# Fitting a nanobody to a lytic transglycosylase domain-containing protein

The surface this nanobody covers is a patch of helices and a short loop on a lytic transglycosylase domain-containing protein from Acetobacteraceae. All structures and binding effects here are computed rather than measured, so they may be mistaken.

Target sequence: MTGLDLTQFKNLIIRPALDCLRLQSEAAVNLVTATALVESSLCYLQQMEDGPAIGLFQMEPRTHDDLYENFLNFRPDLLQKMQLIAGCSKPSAIEMIHNLLYAAAMCRLCYLRAKDPLPEASDALALAVYHKVHYNTIAGKADIKRNLPLFEAAIHA

Starting nanobody sequence: QVQLQESGGGLVQAGGSLRLSCAASERLTGVIINGWYRQAPGKEREFVATINGDGITNYADSVKGRFTISRDNAKNTVYLQMNSLKPEDTAVYYCAALLYYRGIWGVYWGQGTQVTVSS

Predicted structure:
């Protein structure tokens, strides 16, 4: 029925998380904000129908673990920030359920691994395509047309 | 600008103790987590301990039971009590803070203090 206020979420969770990583830009803020809106409507912390995805960004635990194994462990600057945000040396994927800063940061890092540069901050269509290609795999059921108004909402929030 | 300054490092015999302090240059009201990290020569900086605003602590396995992180909010100072020191604890120790300052969230680091544990 209801969820988090989009403007408060963007300003109190997304911007702070990206600032902690020093990976802020308006494009990144809008993309990560919209990702949560598309993936969970800011309402759901668990995937419907017993799927494995968790948190407002609907990331699977194995995607979380892969980011550590194949990316963060080779980026000590980012690893240390994630440890500090989680407050422990080996953060569990479960952190993404209850620690909103951590979940937002993980989403940003997922996009950081993508080889393509971020689109322009106000280009809702390009951001929606970027999300589909780099976050929600081609095998996923993301509908760019259905998601486009949500990306517009995130940009203008 | 917020500056963090460590003190209390030095040379100590194995089995000994040291207490590190980390003071902020100004009063901080937006601190979420304080932490300690360390870096031995030729190695990556590694997590040692954290303490959050509620006093909940976490430690690296290698220091559990020997090190204690604490905070004095009135003095705006974070401590790391290091007991039963071993030569492998030799490193530069850095304090860290996750905090809100001048409209920006960020991780802030001190300049480091050397701890040398001789066998």
């Amino acid at each position: 029925m209801t969820g988090l206020d989009l403007t408060q979420f963007k300003n109190l969770i997304i911007r702070p998380a990206l600032d902690c990583l020093r990976l802020q830009s308006e494009a990144a803020v809008n993309l990560v904000t919209a990702t949560a809106l598309v993936e969970s409507s800011l309402c759901y912390l668990q995937q419907m129908e017993d799927g494995p995805a968790i948190g407002l960004f609907q990331m699977e635990p194995r995607t979380h673990d892969d980011l550590y194994e194949n990316f963060l462990n080779f980026r000590p600057d980012l690893l240390q920030k994630m440890q500090l945000i989680a407050g422990c040396s080996k953060p569990s994927a479960i952190e993404m359920i209850h620690n909103l800063l951590y979940a937002a940061a993980m989403c940003r890092l997922c996009y950081l691994r993508a080889k393509d540069p971020l689109p322009e901050a106000s280009d809702a269509l390009a951001l929606a395509v970027y999300h589909k290609v780099h976050y929600n795999t081609i095998a996923g059921k993301a509908d760019i047309k259905r998601n486009l108004p949500l990306f517009e909402a995130a940009i203008h929030a | 600008q917020v500056q963090l300054q460590e003190s209390g490092g030095g040379l100590v015999q194995a089995g000994g103790s040291l207490r590190l302090s980390c003071a902020a240059s100004e009063r901080l009201t937006g601190v979420i987590i304080n932490g300690w990290y360390r870096q031995a020569p030729g190695k990556e900086r590694e997590f040692v301990a954290t303490i959050n605003g509620d006093g909940i602590t976490n430690y690296a396995d290698s220091v559990k039971g020997r090190f204690t992180i604490s905070r004095d909010n009135a003095k705006n100072t974070v401590y790391l009590q290091m007991n039963s020191l071993k030569p492998e604890d030799t490193a530069v120790y850095y304090c860290a803070a996750l905090l809100y300052y001048r409209g920006i969230w960020g991780v802030y680091w001190g300049q480091g203090t050397q701890v040398t544990v001789s066998s």

Numbering is sequential along each chain and follows no antibody scheme. One helical stretch of the target presents Pro76, Gln80, Lys81, Gln83, Leu84 and Ile85, then leads into a loop at Gly87, Cys88 and Ser89. A second contributes Pro16, Asp19 and Cys20.

The starting binder meets Gln80 with framework residues Tyr37, Arg45 and Trp109, and covers the loop with Phe47, Thr50 and Asn58. Its Ile33, Ala96, Leu98 and Val107 gather around target Leu84, while Ile104 and Trp105 reach the second helical stretch. Each round makes a substitution in the parent sequence, the best design so far.

## 1. V107W

With V107W in CDR3, predicted affinity is far lower. Val107 fits against target Lys81 and Leu84, whereas the tryptophan variant cannot be placed reliably on the target. An indole ring is probably too large for a space that suits valine. The parent sequence stays.

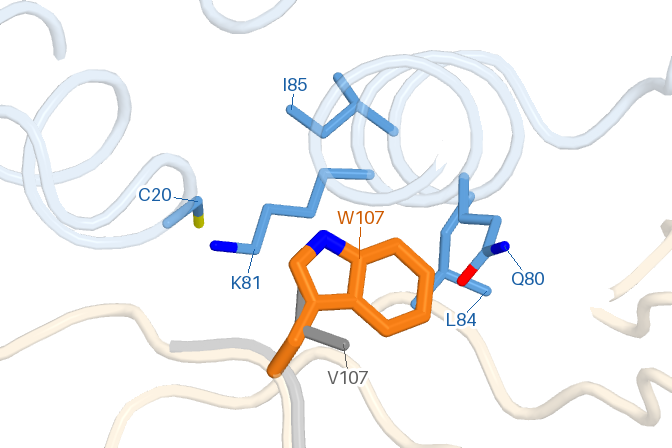
V107W overlaid on the parent pose near Lys81 and Leu84, with the old side chain gray, the new one orange and target residues blue. Only one of the repeated predictions is pictured each time, with dashes for its possible hydrogen bonds; the text goes by what most predictions agree on, which may be fewer bonds.

## 2. G35F

G35F, in CDR1, gives a much poorer predicted binder. Gly35 only grazes target Leu84, and with phenylalanine no dependable binding arrangement emerges. Glycine may be valuable for the room it leaves the target's leucine, and it is retained.

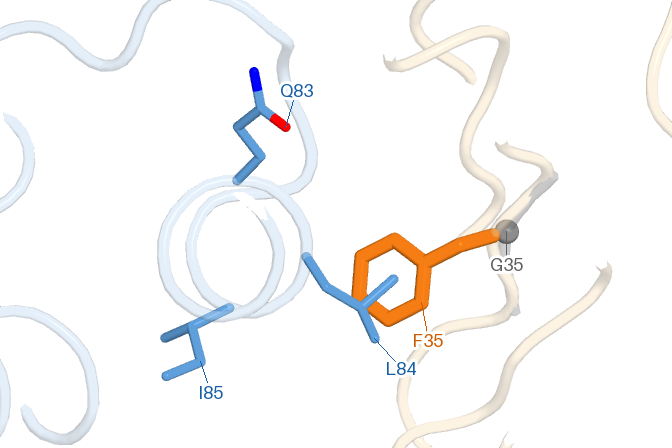
G35F laid onto the parent pose, beside target Gln83, Leu84 and Ile85.

## 3. I104N

The CDR3 substitution I104N leaves predicted affinity about the same. Ile104 rests against target Asp19, which asparagine hardly reaches, and binder Leu98 also loses its contact with target Cys20. A hydrocarbon side chain presumably gains little from lying against a charged aspartate. With no advantage to the change, Ile104 stays.

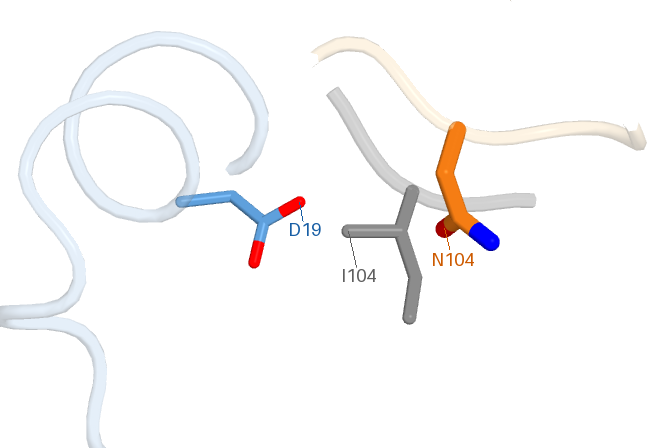
I104N next to target Asp19.

## 4. A97G

A97G, at the base of CDR3, is expected to hurt greatly. Ala97 makes only glancing contact with target Leu84, yet the glycine variant has no convincing bound position. Direct contacts do not explain this. One possibility is that removing the methyl group loosens the backbone that positions binder Ala96 and Leu98. Alanine is kept.

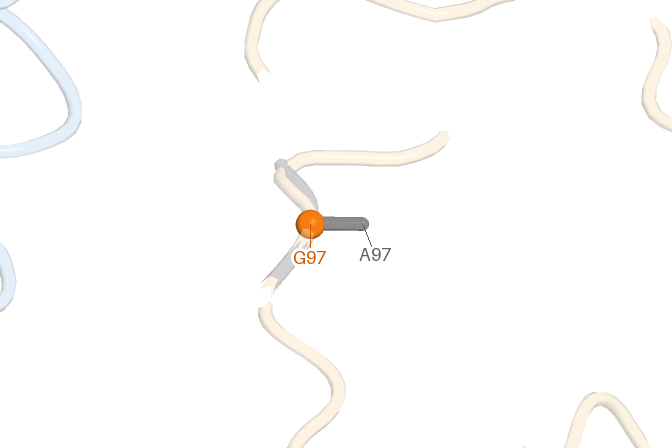
A97G overlaid on the parent pose, with no target residue near enough to show.

## 5. G35I

G35I in CDR1 is computed to be strongly unfavorable. Glycine's faint contact with target Leu84 gives way to a complex that cannot be modelled with confidence. Both an aromatic and a branched aliphatic side chain fare badly here, which suggests a lack of space, however well hydrophobic groups might otherwise suit leucine. Gly35 remains.

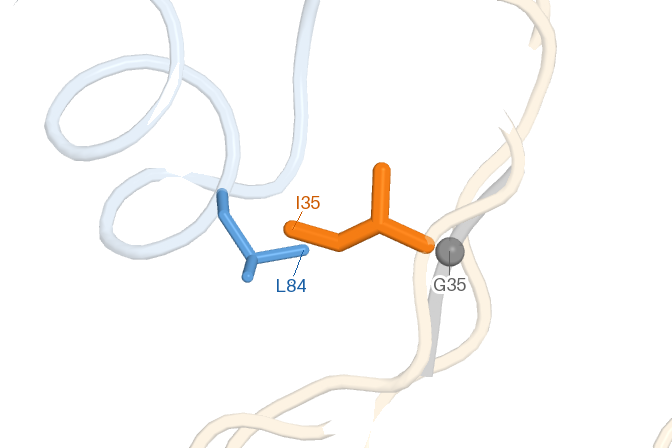
G35I superimposed on the parent pose near target Leu84.

## 6. I33R

Predicted affinity is higher with I33R in CDR1. Ile33 simply leans on target Leu84. Arginine keeps that contact, reaches target Gly87 and forms hydrogen bonds to the backbone of Leu84 and Ile85.

These two residues lie near the end of a helix, where carbonyl oxygens often lack partners within the helix itself. A long side chain tipped with positively charged hydrogen-bond donors suits such a site, which probably explains the gain. This variant becomes the parent sequence.

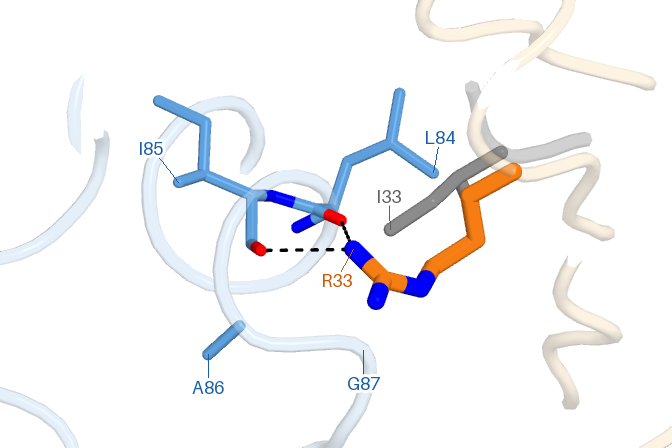
I33R beside target Leu84, Ile85, Ala86 and Gly87.

## 7. R33F

The R33F variant is expected to be a far weaker binder than the new parent sequence. Phenylalanine cannot replace arginine's hydrogen bonds to the backbone of target Leu84 and Ile85, and the variant's placement is uncertain. Since isoleucine also lacks those bonds, the rigid, wide ring may add a problem of shape. Arg33 is kept.

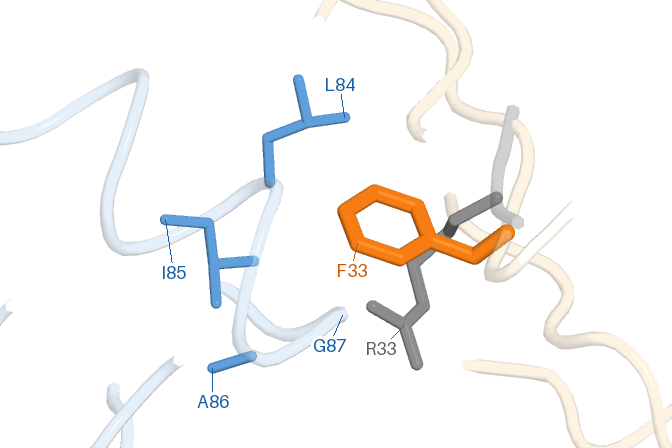
R33F with the target segment from Leu84 to Gly87.

## 8. N58I

N58I, in CDR2, lowers predicted affinity sharply. In the current parent model Asn58 lies against target Cys88, but isoleucine yields no trustworthy pose. Isoleucine is nonpolar and branches right beside the backbone, and either feature may fit poorly against this target loop. The substitution is dropped.

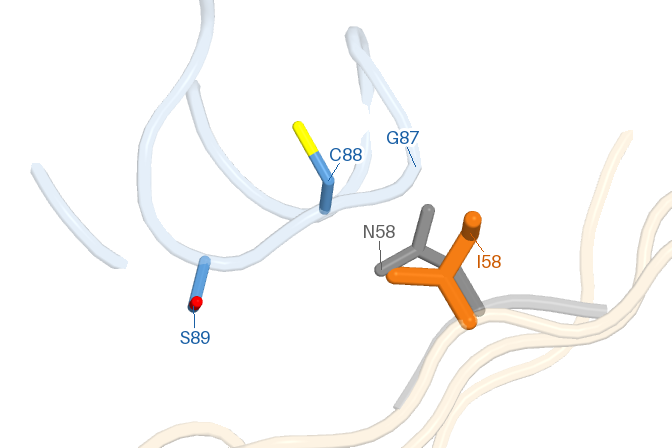
N58I near target Gly87, Cys88 and Ser89.

## 9. G106S

G106S in CDR3 makes a poorer predicted binder. Glycine and serine both just brush target Cys20, so the differences appear elsewhere: binder Arg45 loses its backbone hydrogen bond to target Gln80, and binder Leu98 parts from target Ile85. Serine allows fewer backbone conformations and may shift how the nanobody sits. Gly106 stays.

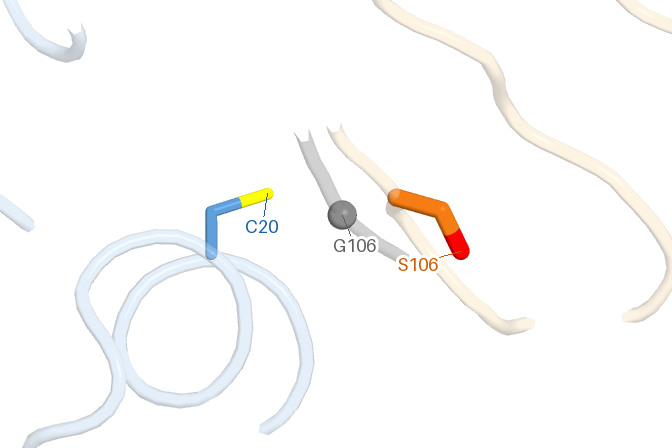
G106S alongside target Cys20.

## 10. N52S

The CDR2 substitution N52S is computed to be favorable. Neither asparagine nor serine makes a persistent contact with the target, so the contacts offer no explanation. The smaller residue might help CDR2 settle, though that is conjecture. Ser52 joins Arg33 in the parent sequence.

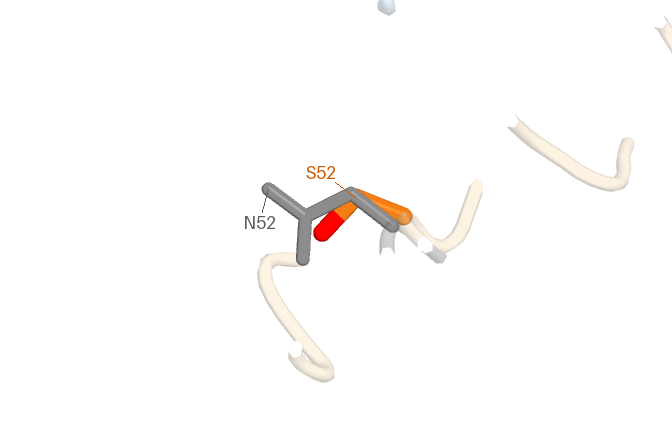
N52S, with no target residue within drawing range.

## 11. W105L

With W105L in CDR3, the nanobody is expected to be a much stronger binder. Trp105 contacts only target Pro16. Leucine nestles against target Pro16, Cys20 and Leu101, and its backbone forms a hydrogen bond with that of Cys20. Binder Tyr100 also comes to rest on Pro16, while binder Val107 gives up target Lys81.

Leucine appears to fit a small hydrophobic recess that tryptophan cannot enter, letting the two backbones approach. Leu105 is carried forward.

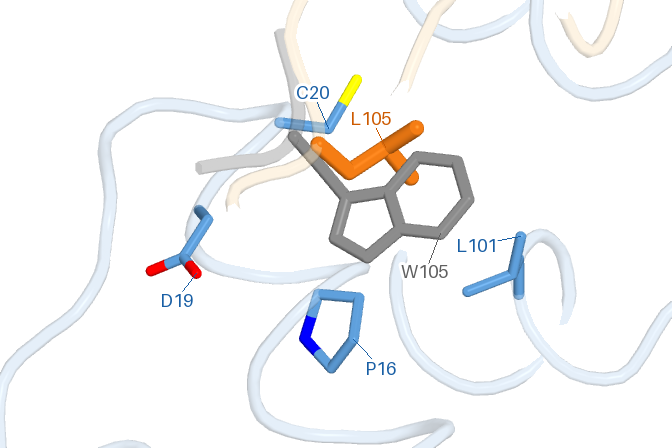
W105L among target Pro16, Asp19, Cys20 and Leu101.

## 12. N58Q

Predicted affinity is essentially unchanged by N58Q. In this parent, Asn58 touches target Gly87 and Cys88 and hydrogen-bonds to the Gly87 backbone. The longer glutamine touches both but loses the bond. Binder Arg45 also slips off target Gln80, as do binder Phe47 and Thr50 from Gly87. These contacts seem dispensable, but nothing is gained and Asn58 stays.

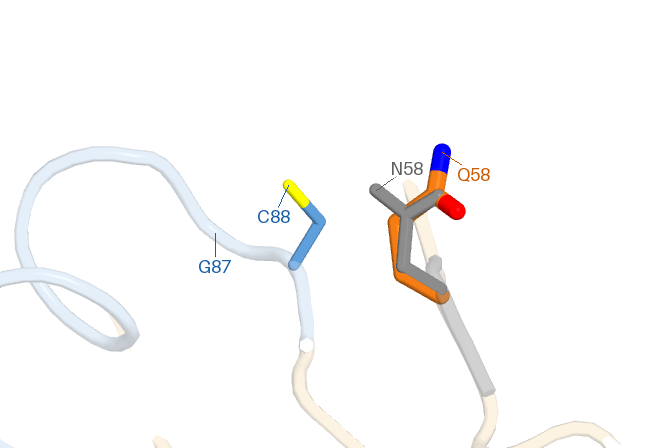
N58Q beside target Gly87 and Cys88.

## 13. D54G

D54G, in CDR2, is computed to be roughly neutral. Neither residue engages the target steadily, which is consistent with the loss of a negative charge mattering little here. The parent sequence keeps Asp54.

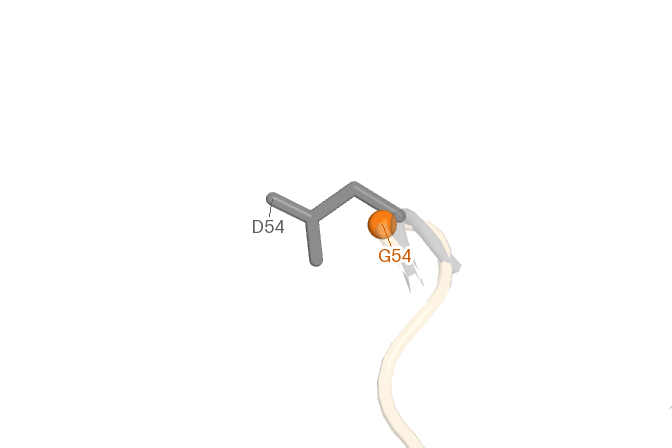
D54G, with no target residue close enough to appear.

## 14. N58K

N58K gives about as good a predicted binder as the parent sequence. Lysine preserves the contacts with target Gly87 and Cys88 without asparagine's hydrogen bond, and binder Phe47 loses touch with Gly87. Like glutamine, lysine may lay its flexible stem along the loop and leave its polar tip in water. It is not adopted.

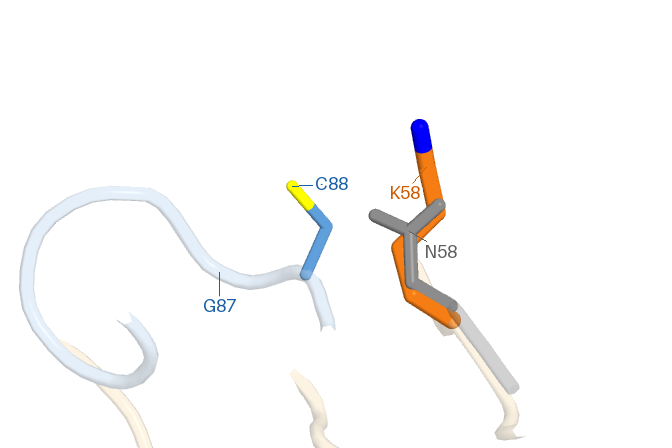
N58K at the target loop residues Gly87 and Cys88.

## 15. T50Y

T50Y in CDR2 is expected to hurt severely. Thr50 sits against target Gly87 and hydrogen-bonds to its backbone. Tyrosine spreads across target Gln83, Leu84, Gly87 and Cys88 but lacks that bond. Meanwhile, binder Phe47 loses contact with Gln83 and Gly87, and binder Arg45 with target Gln80.

The ring probably wins its wider reach by crowding its neighbors, so touching more of the target need not mean fitting it better. Thr50 is retained.

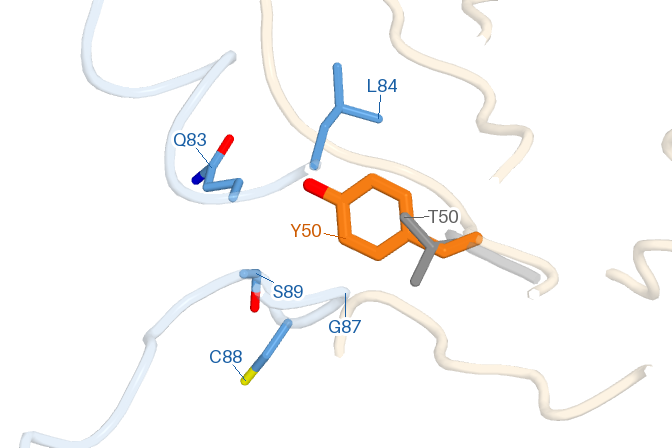
T50Y with target Gln83, Leu84, Gly87, Cys88 and Ser89.

## 16. G30N

G30N in CDR1 is expected to make little difference. Position 30 has no lasting target contact with either residue. Unlike Gly35, this glycine apparently has room for a side chain. The parent sequence is unchanged.

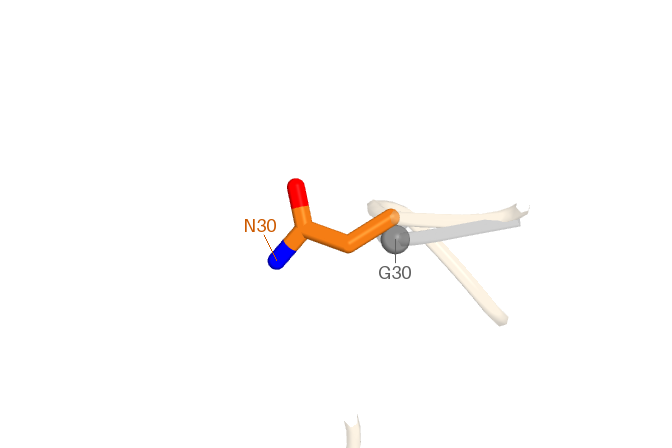
G30N, with no target residue near enough to draw.

## 17. L105R

Predicted affinity is lower with L105R in CDR3. Arginine lies along target Arg15, Pro16 and Asp19 and forms a salt bridge with Asp19. It gives up leucine's contacts with target Cys20 and Leu101, including the backbone hydrogen bond to Cys20.

Elsewhere, binder Tyr100 gains contact with target Leu12 and a hydrogen bond to its backbone. Target Leu84 picks up binder Arg33 but loses Tyr37 and Ala96, and binder Ile104 leaves Asp19. The new polar interactions, which must compete with water, apparently do not repay the loss of a snug hydrophobic fit. Leu105 stays.

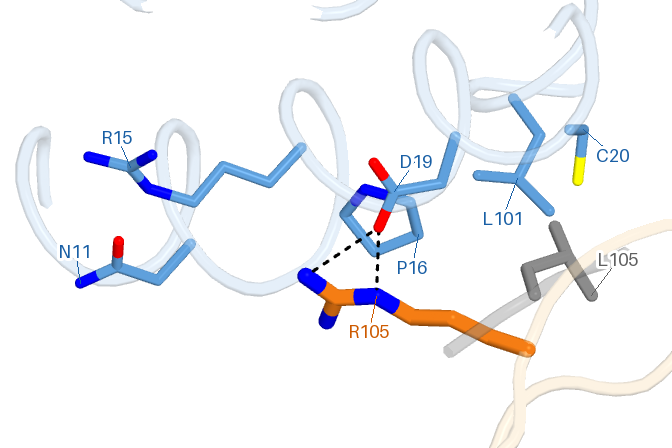
L105R near target Arg15, Pro16, Asp19, Cys20 and Leu101.

## 18. N58R

N58R leaves predicted affinity about level. Arginine touches target Gly87 but loses both the hydrogen bond to it and the contact with Cys88. Glutamine, lysine and arginine all manage without that bond, so isoleucine's poor showing more likely reflects its branching or lack of polarity. Asn58 is kept.

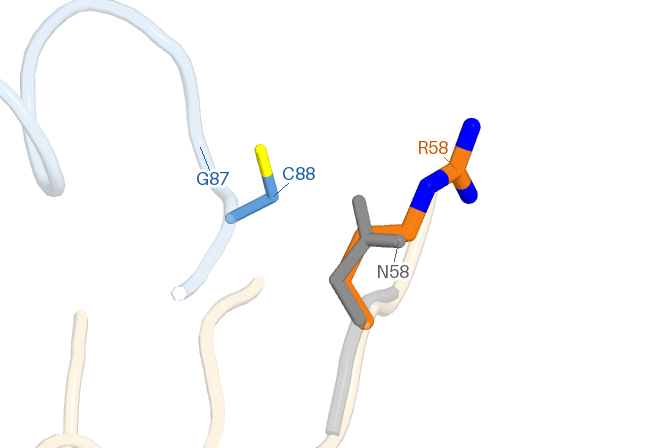
N58R next to target Gly87 and Cys88.

## What the target wants from a binder

The best design of the series carries I33R, N52S and W105L. It is a far better predicted binder than the start, and its interface is modelled with confidence.

Final nanobody sequence: QVQLQESGGGLVQAGGSLRLSCAASERLTGVIRNGWYRQAPGKEREFVATISGDGITNYADSVKGRFTISRDNAKNTVYLQMNSLKPEDTAVYYCAALLYYRGILGVYWGQGTQVTVSS

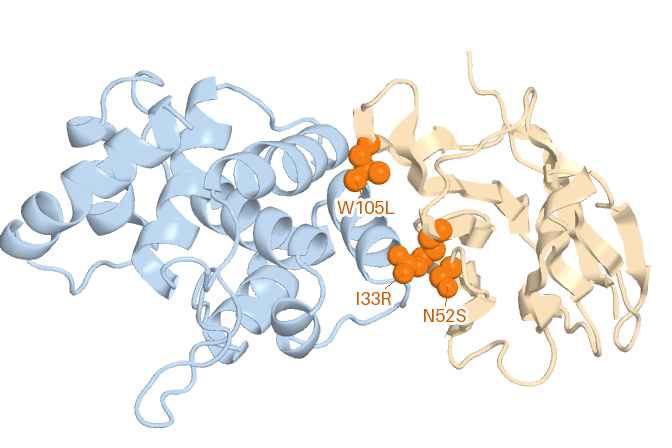
The whole final complex, with the target pale blue, the binder pale orange and side chains that differ from the start as orange spheres.

The predictions favor a binder that surrounds target Leu84 with modest hydrophobic side chains at Ala96, Leu98 and Val107. Framework Tyr37, Arg45 and Trp109 meet target Gln80, and Phe47 covers the target loop, although no round tests substitutes for those framework residues.

Around this center, the models prefer arginine at binder position 33, donating hydrogen bonds to the end of the target helix, and leucine at 105, fitting among target Pro16, Cys20 and Leu101. Small, polar threonine at 50 suits the backbone of target Gly87. Position 58 accepts asparagine or a longer, flexible polar residue, and serine is favored at 52 for reasons the contacts do not reveal.

The predictions argue against added bulk at binder positions 35, 50 and 107, phenylalanine at 33, isoleucine at 58, and tryptophan or arginine at 105. They also favor leaving Ala97 and Gly106 alone, even though these residues scarcely meet the target.